Client: My target is a cupin domain-containing protein from Myxococcota.

Target sequence: MPDQIDDIVALSPDVHSVLFENAAIRVLKVAVKPGAKVPMHTNPENINYVLKPGTLRLINPDQSFVDVSVSEGQVIPAPVGKHAVENVGETEVQTICIELKA

Starting minibinder: MSLEDEFSEEELKIIMRIMELFGKLPKDGSNFKDEFIEAASQLPNPNFAEFFFEVYERLVKRLKEKKS

Here is the predicted structure of the unmutated complex.
């Protein structure tokens, strides 16, 4: 199975919706309700701006994980990477995510 | 939920201009740096300006890497 970039909007439409897209970027609204899970996927390089804070569990392919607390206004760049995500907190986490295409 | 729910109408105009500039970056090698800095500097929230600056820098880096 090739490890290629997934379309997370197709895989997890309850969490991700498209706000804008052009040749260089795709902009997503991300809303992860408490207890919501995003299945294992490979993201393109992306940057998130945190709109509403909370605690997300980032689950690696080997099933190890790290819990990350994110704060309103935080800017989080991320490289191409593979993980699953779970909201382990009590509040809905919301971000604006910009995926890099070019 | 939409971008309009989080930003004023004036902020959205600036954001849309910035996003249009991003779409032009691959063209002819121009990076539109002065135009980007001018637009981003008008955003009242410095964290949101930082957000777009991180996007801009990475897009420019990707263009340089494709040329090599």
């Amino acid at each position: 199975m090739p490890d290629q970039i997934d379309d997370i909007v197709a895989l997890s439409p309850d969490v991700h919706s498209v706000l804008f897209e052009n040749a260089a970027i795709r902009v997503l609204k991300v809303a992860v309700k408490p207890g919501a899970k995003v299945p294992m996927h490979t993201n393109p390089e992306n940057i998130n701006y945190v709109l509403k804070p909370g605690t997300l569990r980032l689950i690696n392919p080997d099933q190890s994980f790290v819990d990350v607390s994110v704060s309103e206004g935080q800017v989080i760049p991320a490289p191409v990477g593979k993980h699953a995500v779970e909201n382990v907190g009590e509040t809905e986490v919301q971000t604006i995510c910009i995926e890099l295409k070019a | 939920m939409s971008l309009e729910d989080e930003f004023s109408e004036e902020e959205l105009k600036i954001i849309m201009r910035i996003m249009e500039l991003f779409g032009k970056l691959p063209k002819d090698g121009s990076n539109f740096k002065d135009e980007f800095i001018e637009a981003a500097s008008q955003l009242p929230n410095p964290n949101f300006a930082e957000f777009f600056f991180e996007v801009y820098e990475r897009l420019v880096k990707r263009l340089k890497e494709k040329k090599s």

Consultant: All the structures and binding outcomes here are computed predictions, not measurements.

Client: Does G23H+R58E in the binder reduce binding to the target?

Consultant: Yes, it sharply reduces predicted binding, and the candidate cannot be placed reliably on the target. G23 only grazes the target, while R58 forms a salt bridge with target E45 and lies against I47, P77 and L100. Glutamate may repel E45, or histidine may crowd the space near glycine, but the two effects cannot be separated.

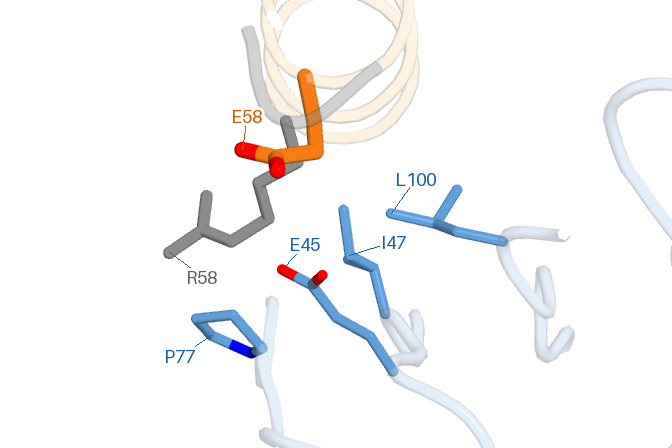
R58E near target E45, I47, P77 and L100, with the old side chain gray, the new one orange and target residues blue. Here and below, any dashes link polar atoms that lie close in one sampled model; the discussion ignores those that don't recur across predictions.

Client: I need a binder at least as good as the working design. Does L3I+F48M clear that bar?

Consultant: Yes, it is predicted to match it, but a tie leaves the working design unchanged. I3 meets target L19 as leucine does. M48 keeps target Y49 and loses I96, while binder N47 also reaches Y49. Both replacements are hydrophobic, which may be why they are tolerated.

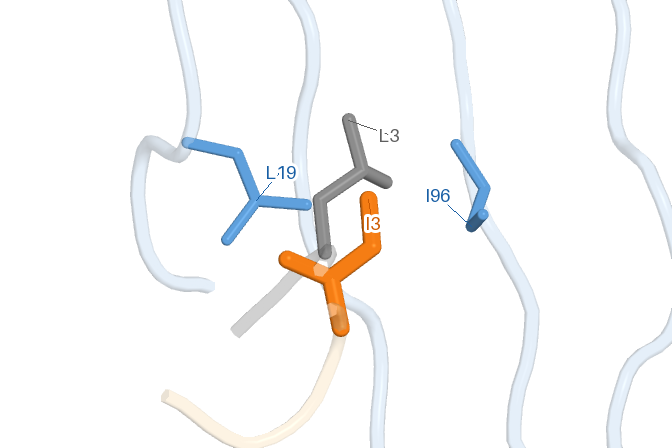
L3I beside target L19 and I96.

Client: Could F48G give the binder a tighter hold?

Consultant: No, the modelled hold is far looser. The F48 ring rests on target Y49 and I96, whereas glycine hardly reaches Y49. Binder K66 also loses its hydrogen bond to the target. Removing the side chain probably leaves a hydrophobic gap and may destabilize the binder's third helix.

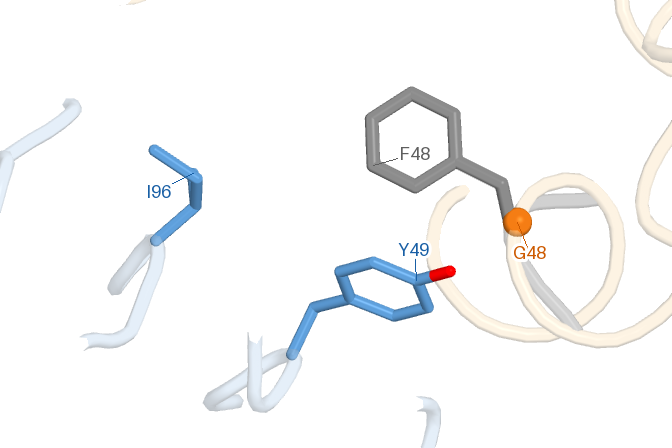
F48G beside target Y49 and I96.

Client: Does E6V improve recognition of the target?

Consultant: Yes, predicted recognition improves, and this becomes the working design. In the binder's opening loop, E6 touches target L51, while valine reaches both L51 and I96. A nonpolar side chain plausibly suits these hydrophobic strand residues better than a charged one. Among other shifts, binder M1 gains target L19 and binder L3 gains target F20.

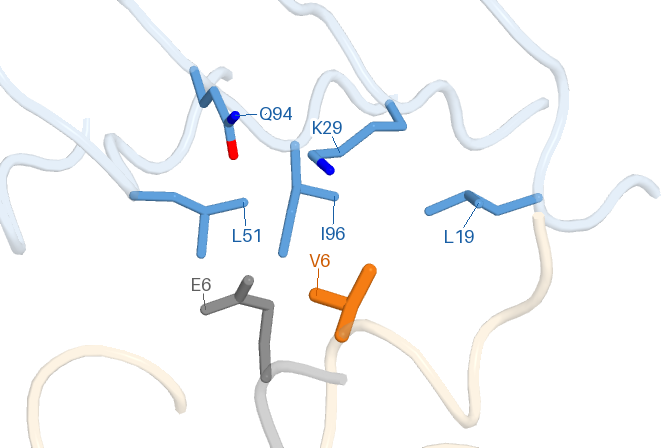
E6V among target L19, K29, L51, Q94 and I96.

Client: Does M1E reduce binding?

Consultant: No, predicted binding holds. M1 lies against target L19 and K29. Glutamate gives up L19 but adds a salt bridge with K29, apparently an even trade. The working design keeps M1.

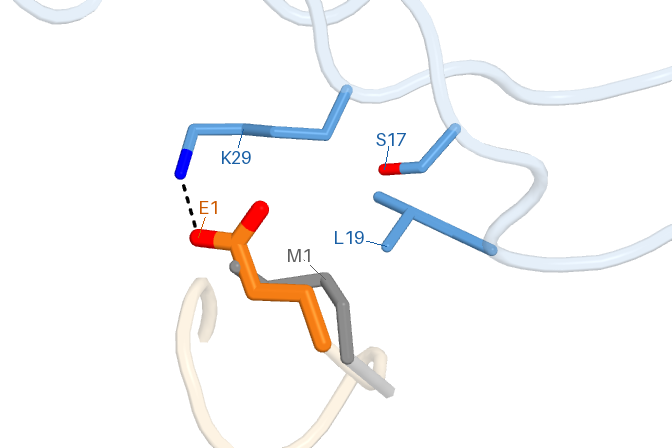
M1E near target S17, L19 and K29.

Client: Is M1E+F48L at least as good as the working design?

Consultant: Yes, it is predicted to surpass it, so both mutations join E6V. E1 again pairs with target K29, and L48 sits on target Y49 as the phenylalanine does. Since M1E alone is neutral, the gain seems to need F48L, by itself or together with E1. The contacts do not explain it: binder F7 and N47 actually lose target I96 and Y49, respectively.

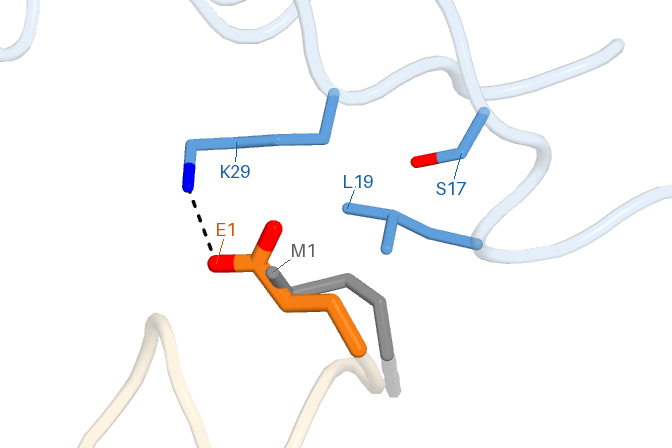
M1E, from M1E+F48L, near target S17, L19 and K29.

Client: Could E1W+K66I tighten the hold?

Consultant: No, the expected hold is much looser. W1 spreads over target K29, L51, Q94 and I96 and makes a backbone hydrogen bond to K29, but the salt bridge is gone. I66 touches target A102 without lysine's hydrogen bond to its backbone. Binder L3, V6 and F22 each lose a contact, so the bulky tryptophan may shift the fit, though neither mutation is isolated.

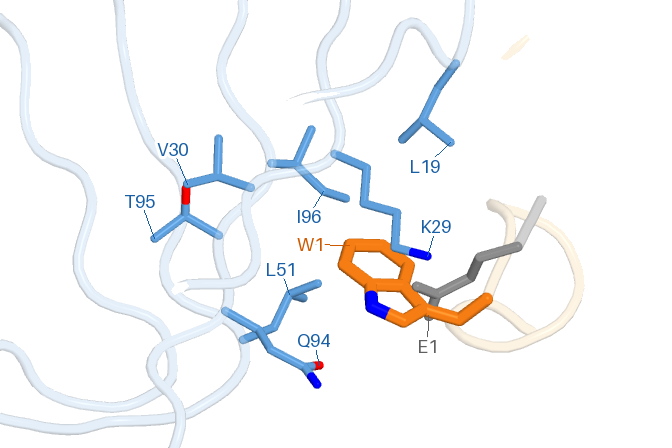
E1W near target K29, L51, Q94 and I96, with the old binder laid onto the new pose.

Client: Does S2T+L59V confer better recognition?

Consultant: No, modelled recognition worsens greatly. Serine and threonine at position 2 both just skim target L19. In the third helix, L59 nestles against target A24, I25 and L100, while valine only brushes the last two. Binder R62 also loses its hydrogen bond to target A102. The lost packing makes L59V the likelier cause.

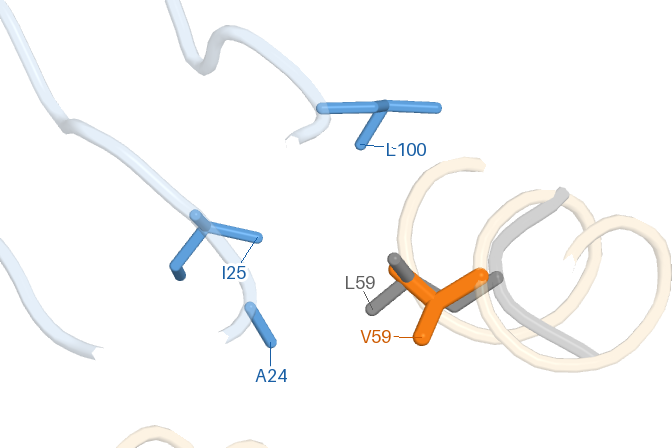
L59V, from S2T+L59V, beside target A24, I25 and L100.

Client: Does L59V alone reduce binding?

Consultant: Yes, it greatly reduces predicted binding, so this mutation is enough for a large loss. Leucine's three close contacts all become marginal, and binder M16 loses target F20. Valine is probably too short for this patch, and its branching near the backbone suits a helix less well.

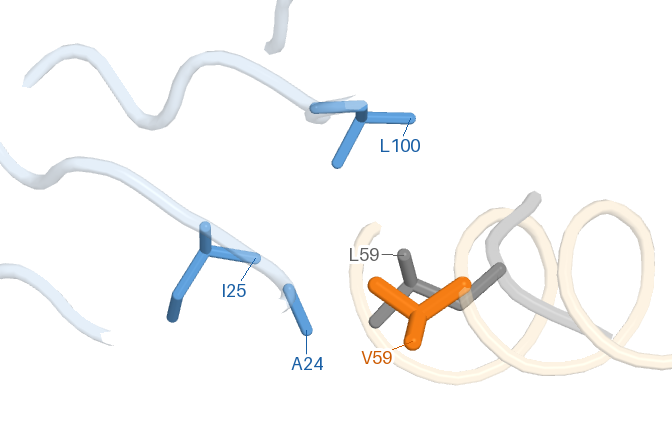
L59V beside target A24, I25 and L100.

Client: Does R58F meet the standard of the working design?

Consultant: No, it is predicted to fall short. Phenylalanine keeps arginine's contacts with target I47 and P77 and also lies against E45 and L100, but it cannot form the E45 salt bridge. Binder F22 and L59 each lose a contact too. Extra nonpolar surface seems a poor substitute for that charge pairing.

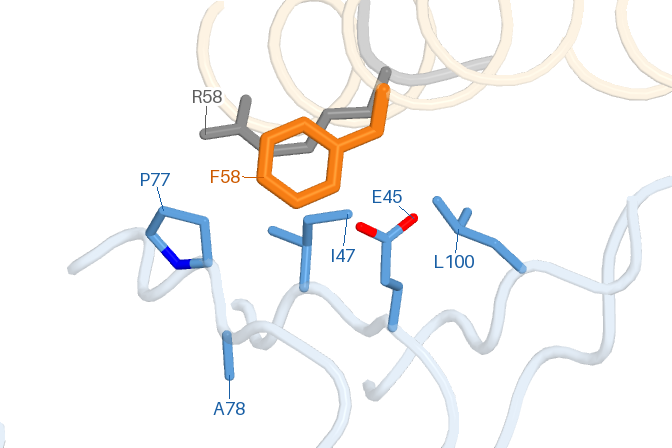
R58F among target E45, I47, P77, A78 and L100.

Client: Could S2T+S30G give a tighter hold?

Consultant: No, the computed hold stays similar. Both are loop positions: 2 still only skims target L19, and 30 has no lasting target contact either way. Binder K66 loses its hydrogen bond to target A102 at no evident cost. Neither mutation is kept.

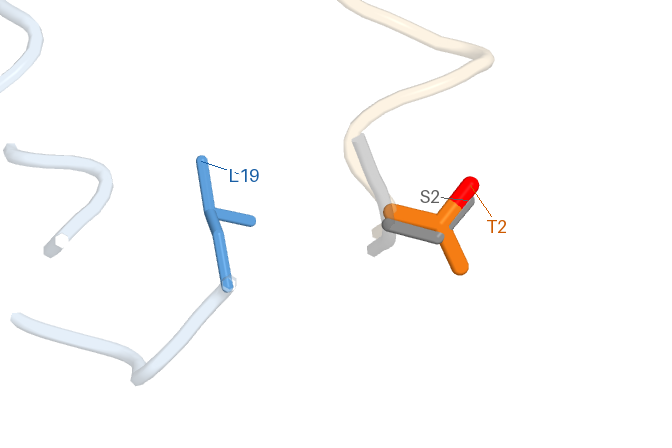
S2T beside target L19.

Client: Does R62K improve recognition?

Consultant: No, predicted recognition is unaffected, and R62 stays. Lysine preserves the salt bridge with target E45 and the contacts with L100 and A102, losing only the hydrogen bond to the A102 backbone. A long, positive side chain appears sufficient here.

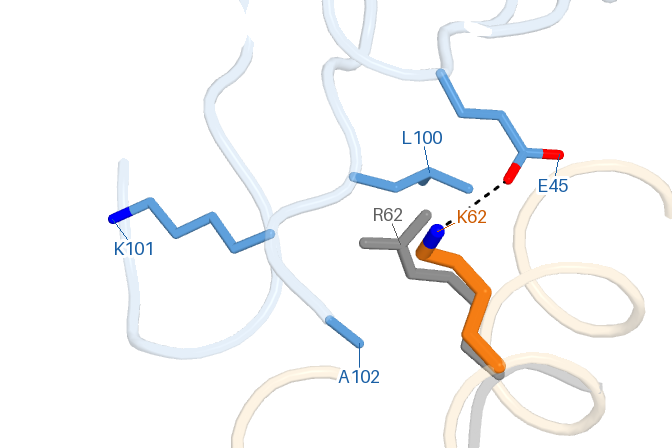
R62K near target E45, L100, K101 and A102.

Client: Does E20D weaken binding?

Consultant: No, binding is expected to hold. Neither acid at this position in the first helix makes steady contact with the target, and the charge is conserved, so there is probably little to disturb. The working design keeps E20.

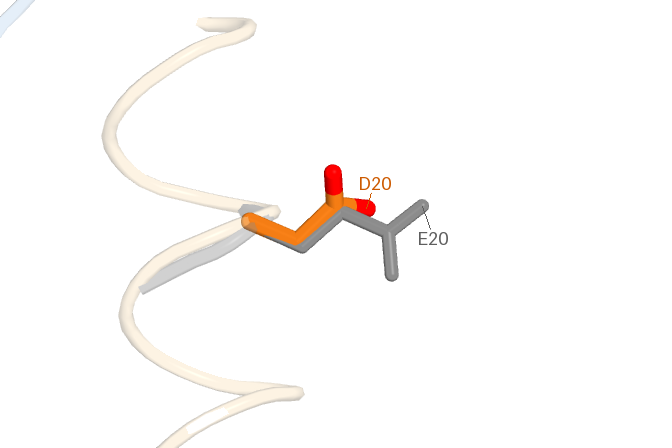
E20D, with no target residue close enough to be drawn.

Client: I still need to equal the working design. Does K66W manage that?

Consultant: Yes, it matches it in the predictions, without replacing it. Near the binder's end, tryptophan trades lysine's hydrogen bond to the target A102 backbone for packing against that residue. This tolerance hints that E1W is the more damaging half of E1W+K66I.

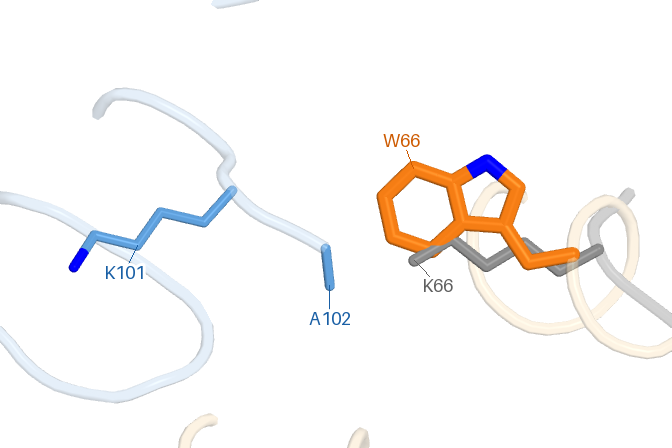
K66W beside target K101 and A102.

Client: Could F22H+F51L strengthen the hold?

Consultant: No, the modelled hold is looser. From the third helix, F51 spans target I47, N48, Y49, V75, I96 and I98, whereas leucine retains only I47, Y49 and I98. In the first helix, F22 rests on target I25, while the more polar histidine merely grazes A24 and I25. Both mutations thin the hydrophobic packing, so either could be responsible.

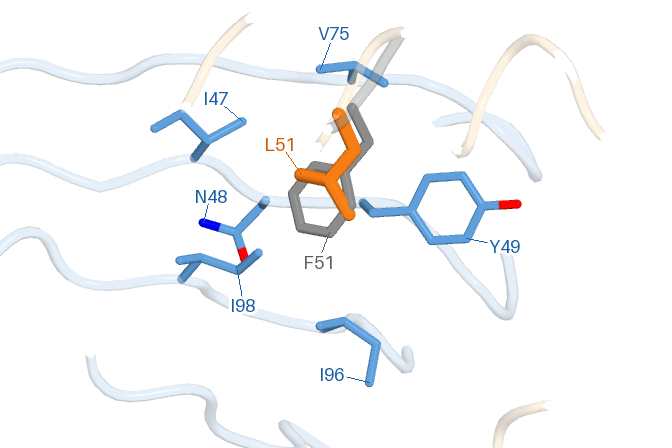
F51L among target I47, N48, Y49, V75, I96 and I98.

Client: Does I37V+R62K confer improved recognition?

Consultant: No, computed recognition is about the same, and neither mutation is kept. Position 37, in the second helix, has no steady target contact before or after. K62 again keeps the salt bridge to target E45 without the A102 hydrogen bond. Binder L63 gains target A102, while binder L59 loses target I25.

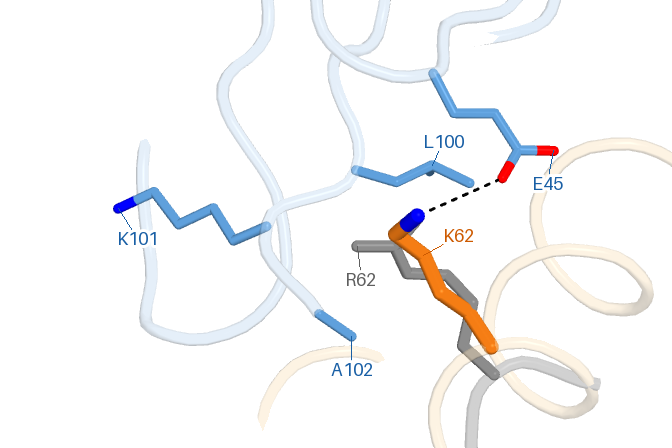
R62K, from I37V+R62K, near target E45, L100, K101 and A102.

Client: Does K66P reduce binding?

Consultant: No, predicted binding holds, and K66 stays. Proline drops the hydrogen bond to target A102 and makes no lasting contact in its place, further suggesting that the bond is dispensable. Proline usually disrupts helices, but so near the chain's end that may matter little.

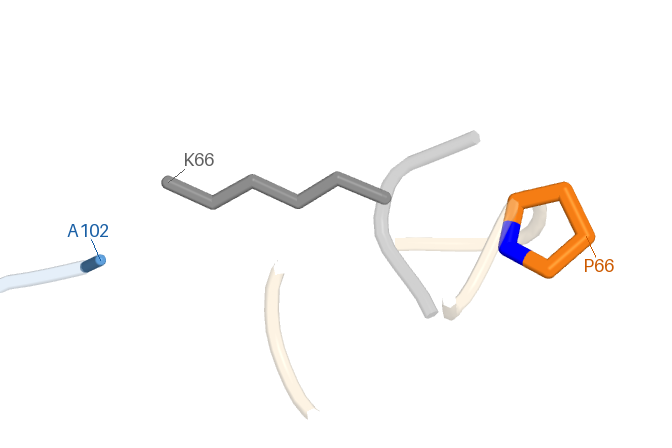
K66P beside target A102.

Client: Does L3Y+F52L clear the bar set by the working design?

Consultant: No, it is predicted to fall far short. L3 contacts target L19 and F20, and tyrosine keeps only L19. F52 presses against target I98, which leucine scarcely reaches. Binder E1 and V6 also lose their packing against target K29 and I96, respectively. Tyrosine may displace the opening loop, or leucine may leave a gap, and this pair cannot tell us which.

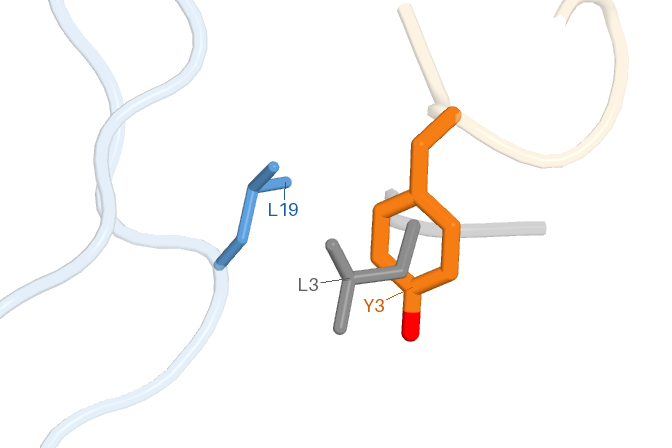
L3Y beside target L19, with the old binder laid onto the new pose.

Client: Which design is best overall?

Consultant: The working design carrying M1E+E6V+F48L. It is predicted to bind far better than the start, with a confidently modelled interface.

Final sequence: ESLEDVFSEEELKIIMRIMELFGKLPKDGSNFKDEFIEAASQLPNPNLAEFFFEVYERLVKRLKEKKS

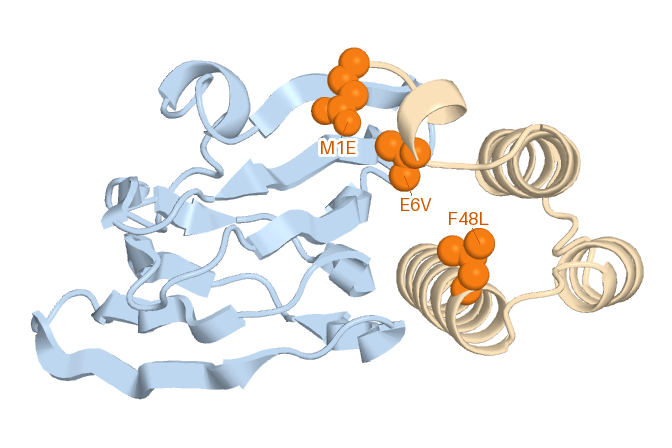
The whole final complex, with the target pale blue, the binder pale orange and the side chains that differ from the start as orange spheres.

Client: What does this target want from a binder?

Consultant: The predictions favor hydrophobic coverage of the target's strands, largely from the binder's third helix. That means F51 across the patch around target I47, Y49 and I98, F52 on I98, and a leucine at 59 long enough to reach target A24, I25 and L100. Position 48 needs a substantial nonpolar side chain against target Y49, with leucine doing best alongside E1. The first helix adds M16, M19 and F22 over target F20 and I25, although the evidence for keeping rings at 22, 51 and 52 comes only from paired mutations.

They also favor a compact hydrophobic residue at binder position 6, facing target L51 and I96, and leucine or isoleucine at 3. Binder positions 58 and 62 suit positive charges facing target E45, with lysine acceptable at 62. Position 1 accepts glutamate or methionine, and 66 is permissive. The changes to avoid are glycine at 48, valine at 59 and loss of the positive charge at 58, and, less certainly, large aromatics at 1 or 3.